Reshaping a minibinder against a Bacteroides DUF4751 protein

The target was a DUF4751 domain-containing protein from Bacteroides, with this sequence: MGKQWFVFTSLENSQETKTASPYLDYLTWNTKGRWTAEYKDGEFYHYENGAKDKCHTDSILNYISDAGENWQMKIEGDHFVHAPNGDYSCAHTDTVMHYIGWGGRKWRAELLTLIDGLHPDLNGDEPLVYPEGMLLKADAAAEVYLVQLGSRHHIPNPDVYFALFPAWDKITVKSQEEVNAIPLGIPLSLDACLIKADDSDPVYLSTNGVKSHIQSVEDFNKVGFDWNKIKVMSPAEVDAIPTAPEYEIANW

The starting binder read: MPKFLREFRIEMFYDGKKITAFVQVFRDEDGNIFLVIRVFNENEEELDDIPDEVLEDIEDILSPFIPR

Every structure and every effect on binding described here came from a computational prediction, and none was measured.

The first variant was Q24L+F65L. On the binder's second strand, Q24 had hydrogen-bonded to the backbone of target N208, while F65, in the tail, had rested against target W107. This was likely a better binder than the starting design, and it became the template, the design on which further substitutions were made. The pose shifted, L24 settled against target I186 and N208, and L65 found no lasting partner. Nonpolar contact beside that isoleucine may have outweighed the lost hydrogen bond, though neither substitution was tried alone.

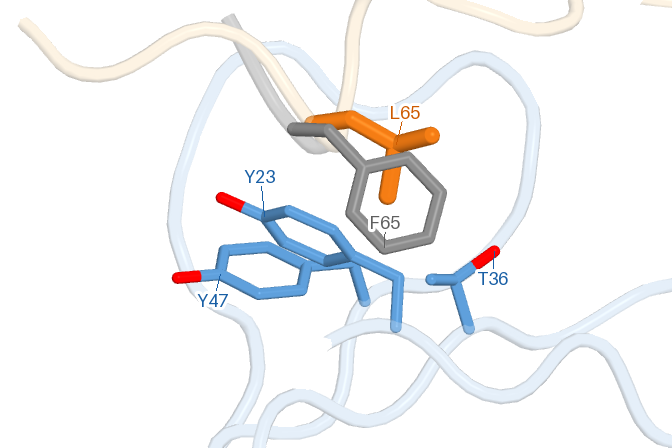
F65L near target Y23, T36 and Y47, with the old side chain in gray, the new in orange and the target's residues in blue. Throughout, dashed lines are the polar contacts of just the one model drawn; the discussion ignores those that don't recur across predictions.

Next came F8Y+L24F+F26Y+R68E. Binder L24 had lain against target I186 and N208, and its strand neighbor F26 against target V210 and P242; binder F8 and R68 had no consistent contacts. Predicted binding worsened sharply, and the variant could not be placed reliably. A bulkier ring at 24 or a hydroxyl at 26 might have fitted that largely nonpolar surface badly.

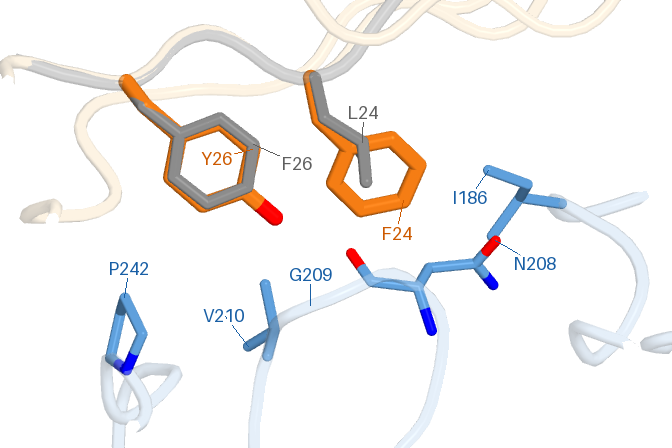
F26Y and L24F, overlaid on the template's pose beside target I186, N208, V210 and P242.

L24E+R68H changed the same leucine beside target I186, along with the binder's unengaged last residue. Carrying these, the binder was expected to attach far less firmly, and again no dependable pose emerged. Burying a carboxylate against isoleucine is costly, which made L24E the likelier cause.

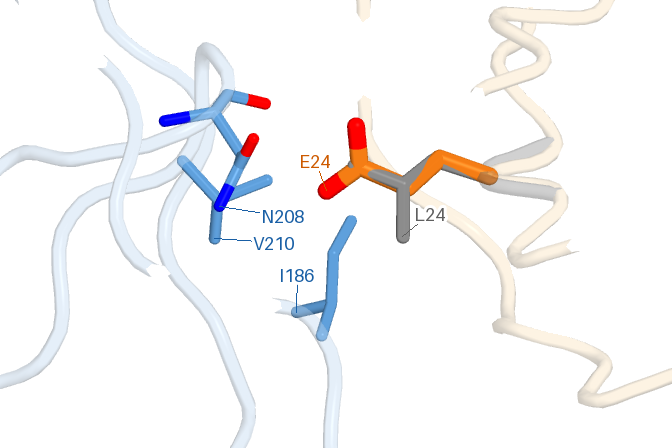
L24E, overlaid on the template's pose near target I186, N208 and V210.

In P2W+F22W, the binder's proline had only grazed target P242, whereas F22, on the second strand, had covered the target loop from L184 to P187. Predicted affinity fell relative to the template. W2 gained contact with target P242, but W22 no longer reached target P187, and binder R38 lost touch with target I186. The larger indole perhaps sat less neatly on that loop.

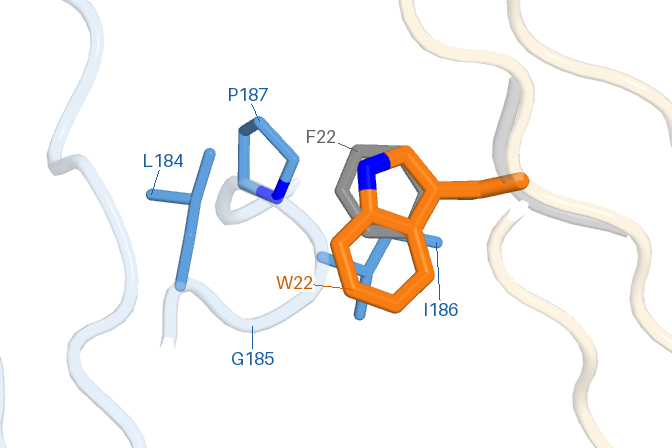
F22W against target L184, G185, I186 and P187.

Then came P2D+K3E+E7Q+E44L. Binder P2 and K3 had brushed target P242, and E7 had brushed target I186. E44, in a binder loop, had touched target Y145 and L184, hydrogen-bonding to the tyrosine and forming a salt bridge with target R152. The variant was likely a better binder than the template, and replaced it. In a shifted pose, L44 nestled among target Y145, H154 and L184, while the other new residues stayed peripheral. Exposed salt bridges often contribute little, so a leucine among rings and aliphatic groups was a plausible, though unisolated, source of the gain.

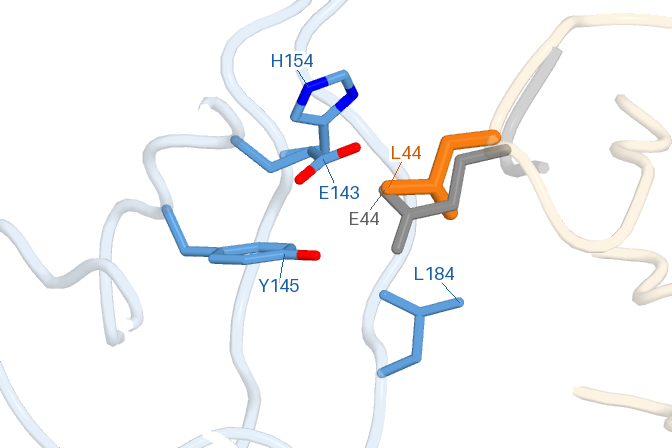
E44L among target E143, Y145, H154 and L184.

D2F+F26Y altered a binder aspartate that had skimmed target P242 and the phenylalanine lying on target V210 and P242. Modelled binding worsened greatly, with no trustworthy pose. Both variants containing F26Y had now behaved this way, suggesting that valine and proline offered a hydroxyl no good partner.

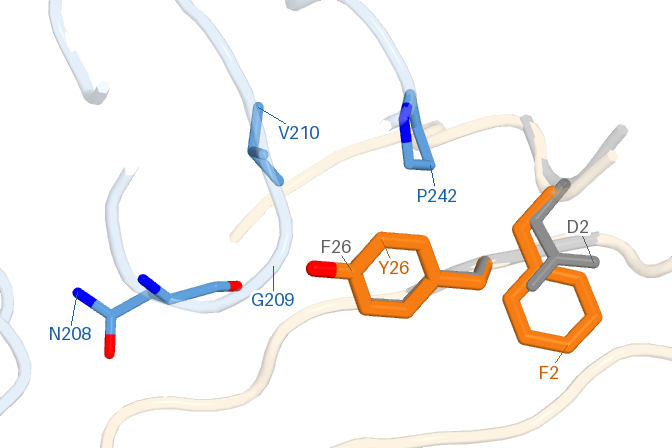
F26Y and D2F, overlaid on the template's pose near target N208, V210 and P242.

R6F+M12S lay on the binder's first strand, where R6 had made only glancing contact with target D25 and E248, and M12 with target Q15. With this pair, the binder was predicted to attach more firmly, and it became the template. F6 lay against target Y23, and S12 fitted against target T17 with a hydrogen bond. Elsewhere, binder F8 met target S21, binder P64 met target D25, and binder D57 formed a salt bridge with target R105. A ring beside a tyrosine and a small hydroxyl beside a threonine probably helped seat the strand together.

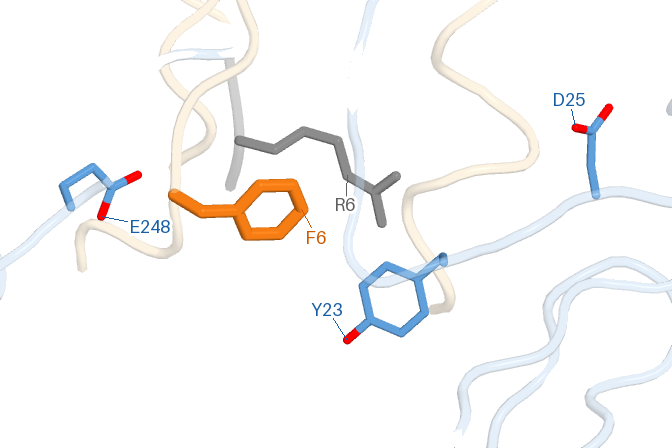
R6F beside target Y23, D25 and E248.

The following variant was F40Y+P64F. F40, on the binder's third strand, had leaned on target P187; P64, in the tail, had touched target D25 and W102 and made a backbone hydrogen bond to target T36. Predicted affinity fell steeply. The binder took a different pose, with Y40 still on target P187 but F64 on another patch, including target I60, L61 and M97. Replacing a compact, rigid proline with a large ring may have dislodged the tail.

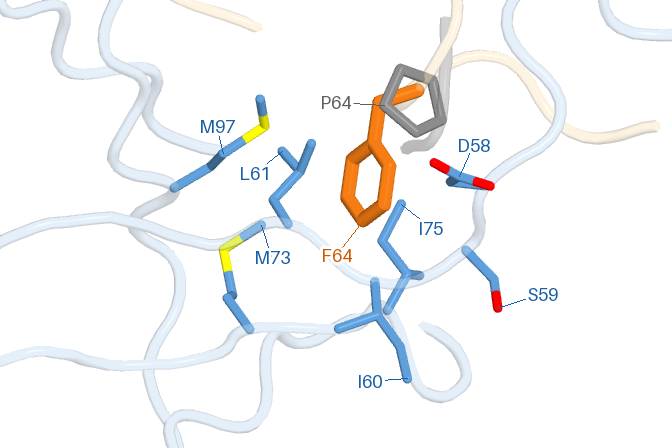
P64F near target I60, L61, M73, I75 and M97.

F4Y+R9K+F13K+R38Y began on the first strand, where binder F4 had lain on target V210, A244 and P245, and binder F13 on target Q15. Binder R9 had touched target W252 and hydrogen-bonded to target T19 and the L184 backbone. On the third strand, R38 had rested on target I186 and hydrogen-bonded to target N208 and the P187 backbone. This was likely a far poorer binder, and its placement was uncertain. Neither lysine nor tyrosine reproduces arginine's spread of hydrogen-bond donors, but too much changed to single out a cause.

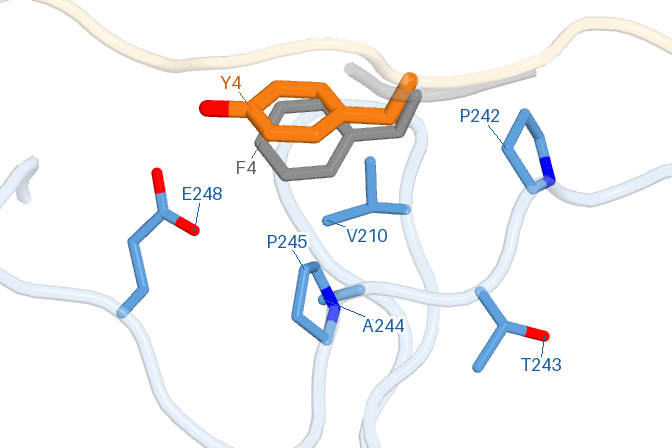
F4Y, overlaid on the template's pose near target V210, A244 and P245.

F4Y+R38K revisited the binder's ring on target V210, A244 and P245, and its arginine spanning target I186, P187 and N208. Computed binding worsened markedly. Y4 kept the same neighbors, but K38 held only the bond to target N208. As the pose shifted, binder M1 gained contact with target D239, while binder F8, R9 and E11 lost their links to target S21, T19 and K18. Lysine seemed unable to replace the whole guanidinium group, although the tyrosine could also have contributed.

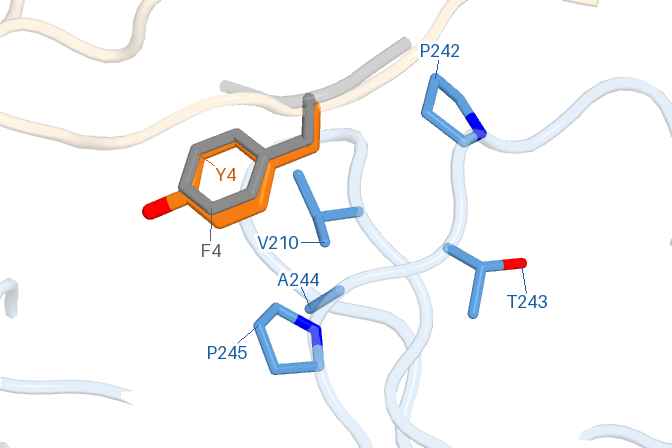
F4Y beside target V210, P242, A244 and P245.

F4Y+E11N paired that same ring substitution with one at binder E11, which had touched target W252 and paired backbone to backbone with target K18. The binder was expected to attach much less firmly. Y4 again kept its neighbors, but N11 bonded through its backbone to target A20 and S21, and binder F8, R9 and S12 lost contacts along that target strand. The first strand had apparently slipped out of register.

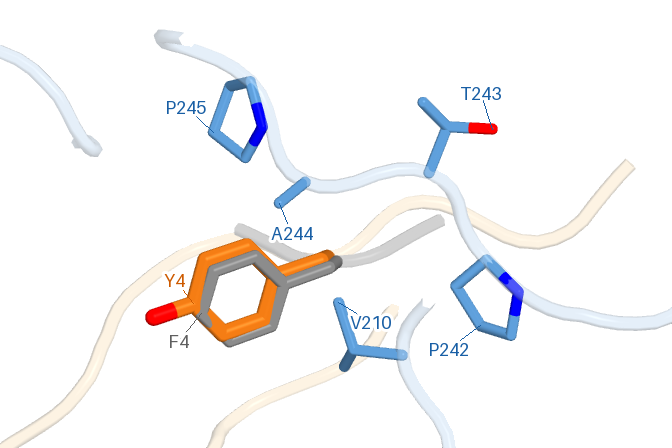
F4Y next to target V210, T243, A244 and P245.

In Q7T+F8N+E11N+I61E, binder Q7 had made only light contacts, including target I186 and E248. Binder F8 had rested on target S21, E11 on target K18 and W252, and I61, in the binder's helix, on target W107. Predicted affinity dropped a long way. The pose shifted: T7 stayed marginal, N8 moved to target T19, N11 bonded to target T17, and E61 left the tryptophan for target N13. The strand had seemingly slipped again, this time with F4 intact, which cast suspicion on E11N.

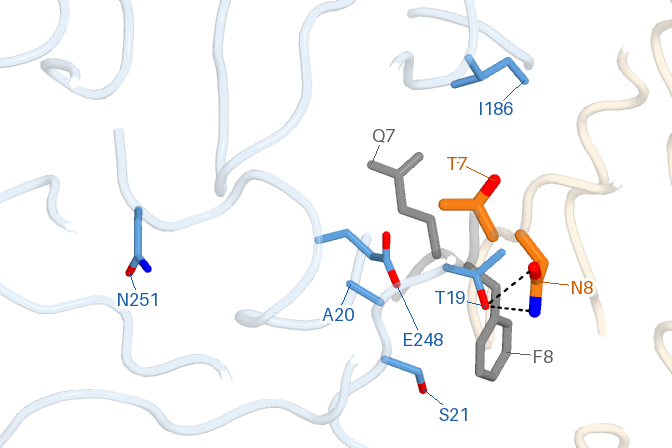
F8N and Q7T near target T19, S21, I186 and E248.

P64F+I66F concerned the binder's tail, where P64 had sat by target D25, T36 and W102 and I66 had no regular partner. The result was likely a much poorer binder than the template. The pose was different, with F64 against target L24, H46, L61 and M97, and F66 still unengaged. This repeat suggested that the proline helped hold the tail in place.

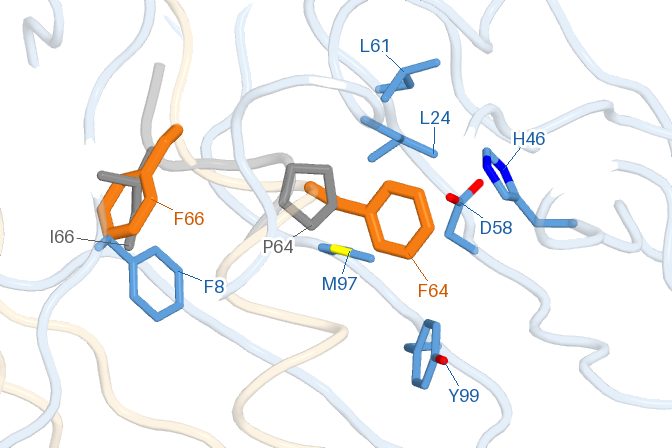
P64F and I66F near target L24, H46, L61 and M97.

F4I+F6W+E11D+S63D changed binder F4 at the target's V210 patch, F6 at target Y23, E11 at target K18 and W252, and S63, a helix residue without steady contacts. Predicted binding worsened severely, and no reliable pose was found to explain it. Even aspartate, which kept E11's charge, might have been too short to lie along the tryptophan.

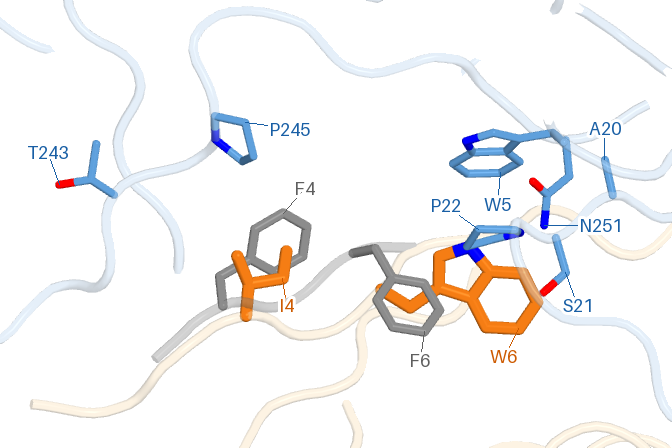
F4I and F6W, overlaid on the template's pose near target W5, S21, P22 and P245.

F4W+F6V+L24M+R38K replaced the binder's rings at target V210 and Y23, along with its leucine and arginine beside target I186 and N208. Carrying these, the binder was predicted to hold on far less firmly. W4 and M24 kept their predecessors' partners, but V6 lost target Y23, and K38 again retained only target N208. The pose shifted and the first strand lost its links to target K18, T19 and S21, echoing F4Y+R38K. Position 4 had changed in both, so the lysine's share remained uncertain.

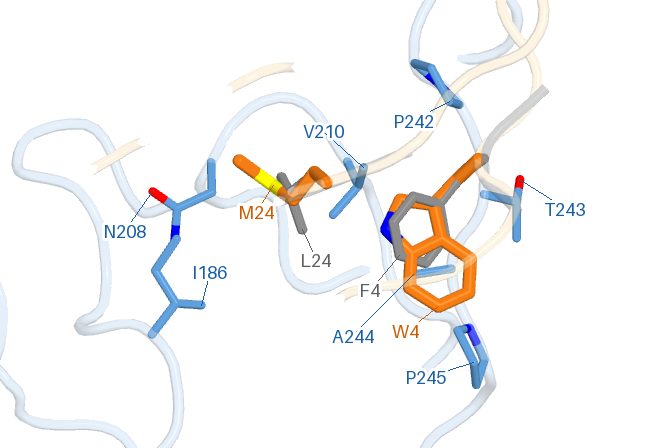
F4W and L24M among target I186, N208, V210, A244 and P245.

In E3Q+I10L+R38L+P64A, binder E3 had just reached target P242, and I10 had lain on target T19. Binder R38 had gripped target I186, P187 and N208, and P64 had sat by target D25, T36 and W102. Affinity was computed to fall far below the template's. In a different pose, Q3 still grazed target P242, but L10 moved to target W107 and A109, L38 to target R34, and A64 to target L61. Leucine could not supply the arginine's hydrogen bonds. And since small alanine accompanied a displaced tail just as phenylalanine had, proline's rigid shape may have mattered more than size.

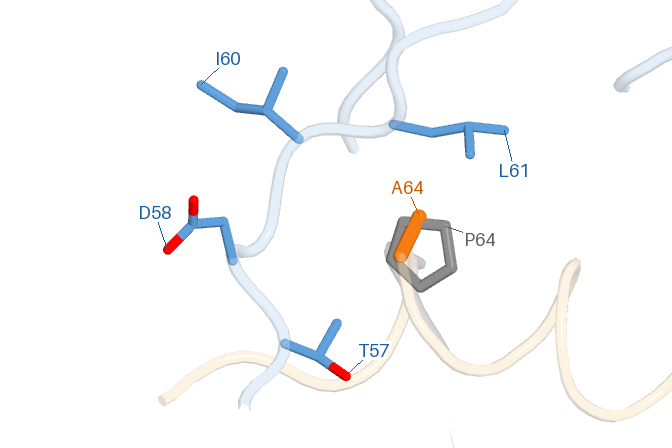
P64A near target T57, D58, I60 and L61.

The best design overall was therefore the template reached with R6F+M12S, carrying P2D+K3E+R6F+E7Q+M12S+Q24L+E44L+F65L. It had a confidently modelled interface and was predicted to bind far better than the starting design. Its sequence was: MDEFLFQFRIESFYDGKKITAFVLVFRDEDGNIFLVIRVFNENLEELDDIPDEVLEDIEDILSPLIPR

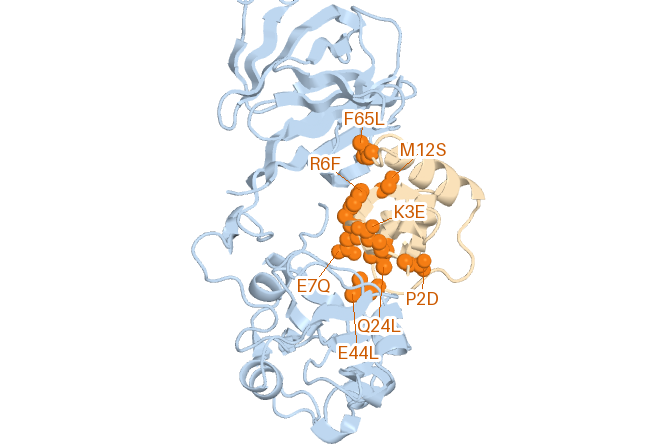
The final complex, with the target in pale blue, the binder in pale orange and the side chains that differ from the start as orange spheres.

So what did this target want? With the caution that substitutions always came in groups, the predictions favored a nonpolar binder face over the target's L184 to P187 loop and its V210 patch: phenylalanines at binder positions 4, 22, 26 and 40, and leucine at 24. They favored arginine at binder 38, bonding to target P187 and N208, and leucine at binder 44, beside target Y145 and H154.

They also favored keeping the binder's first strand in register, with F6 reaching target Y23 and with F8, R9, I10, E11 and S12 running along target S21 to T17. Further along, binder D57 and I61 met target R105 and W107, while P64 appeared to position the tail, where L65 had come to rest on target Y23, L24 and D25.

The predictions argued against adding hydroxyls or bulk to the phenylalanines at 4, 22, 26 and 40, putting a charge or a ring at 24, shortening E11, or replacing R38 or P64. Even substitutions that looked conservative repeatedly came with a displaced binder and weaker predicted binding.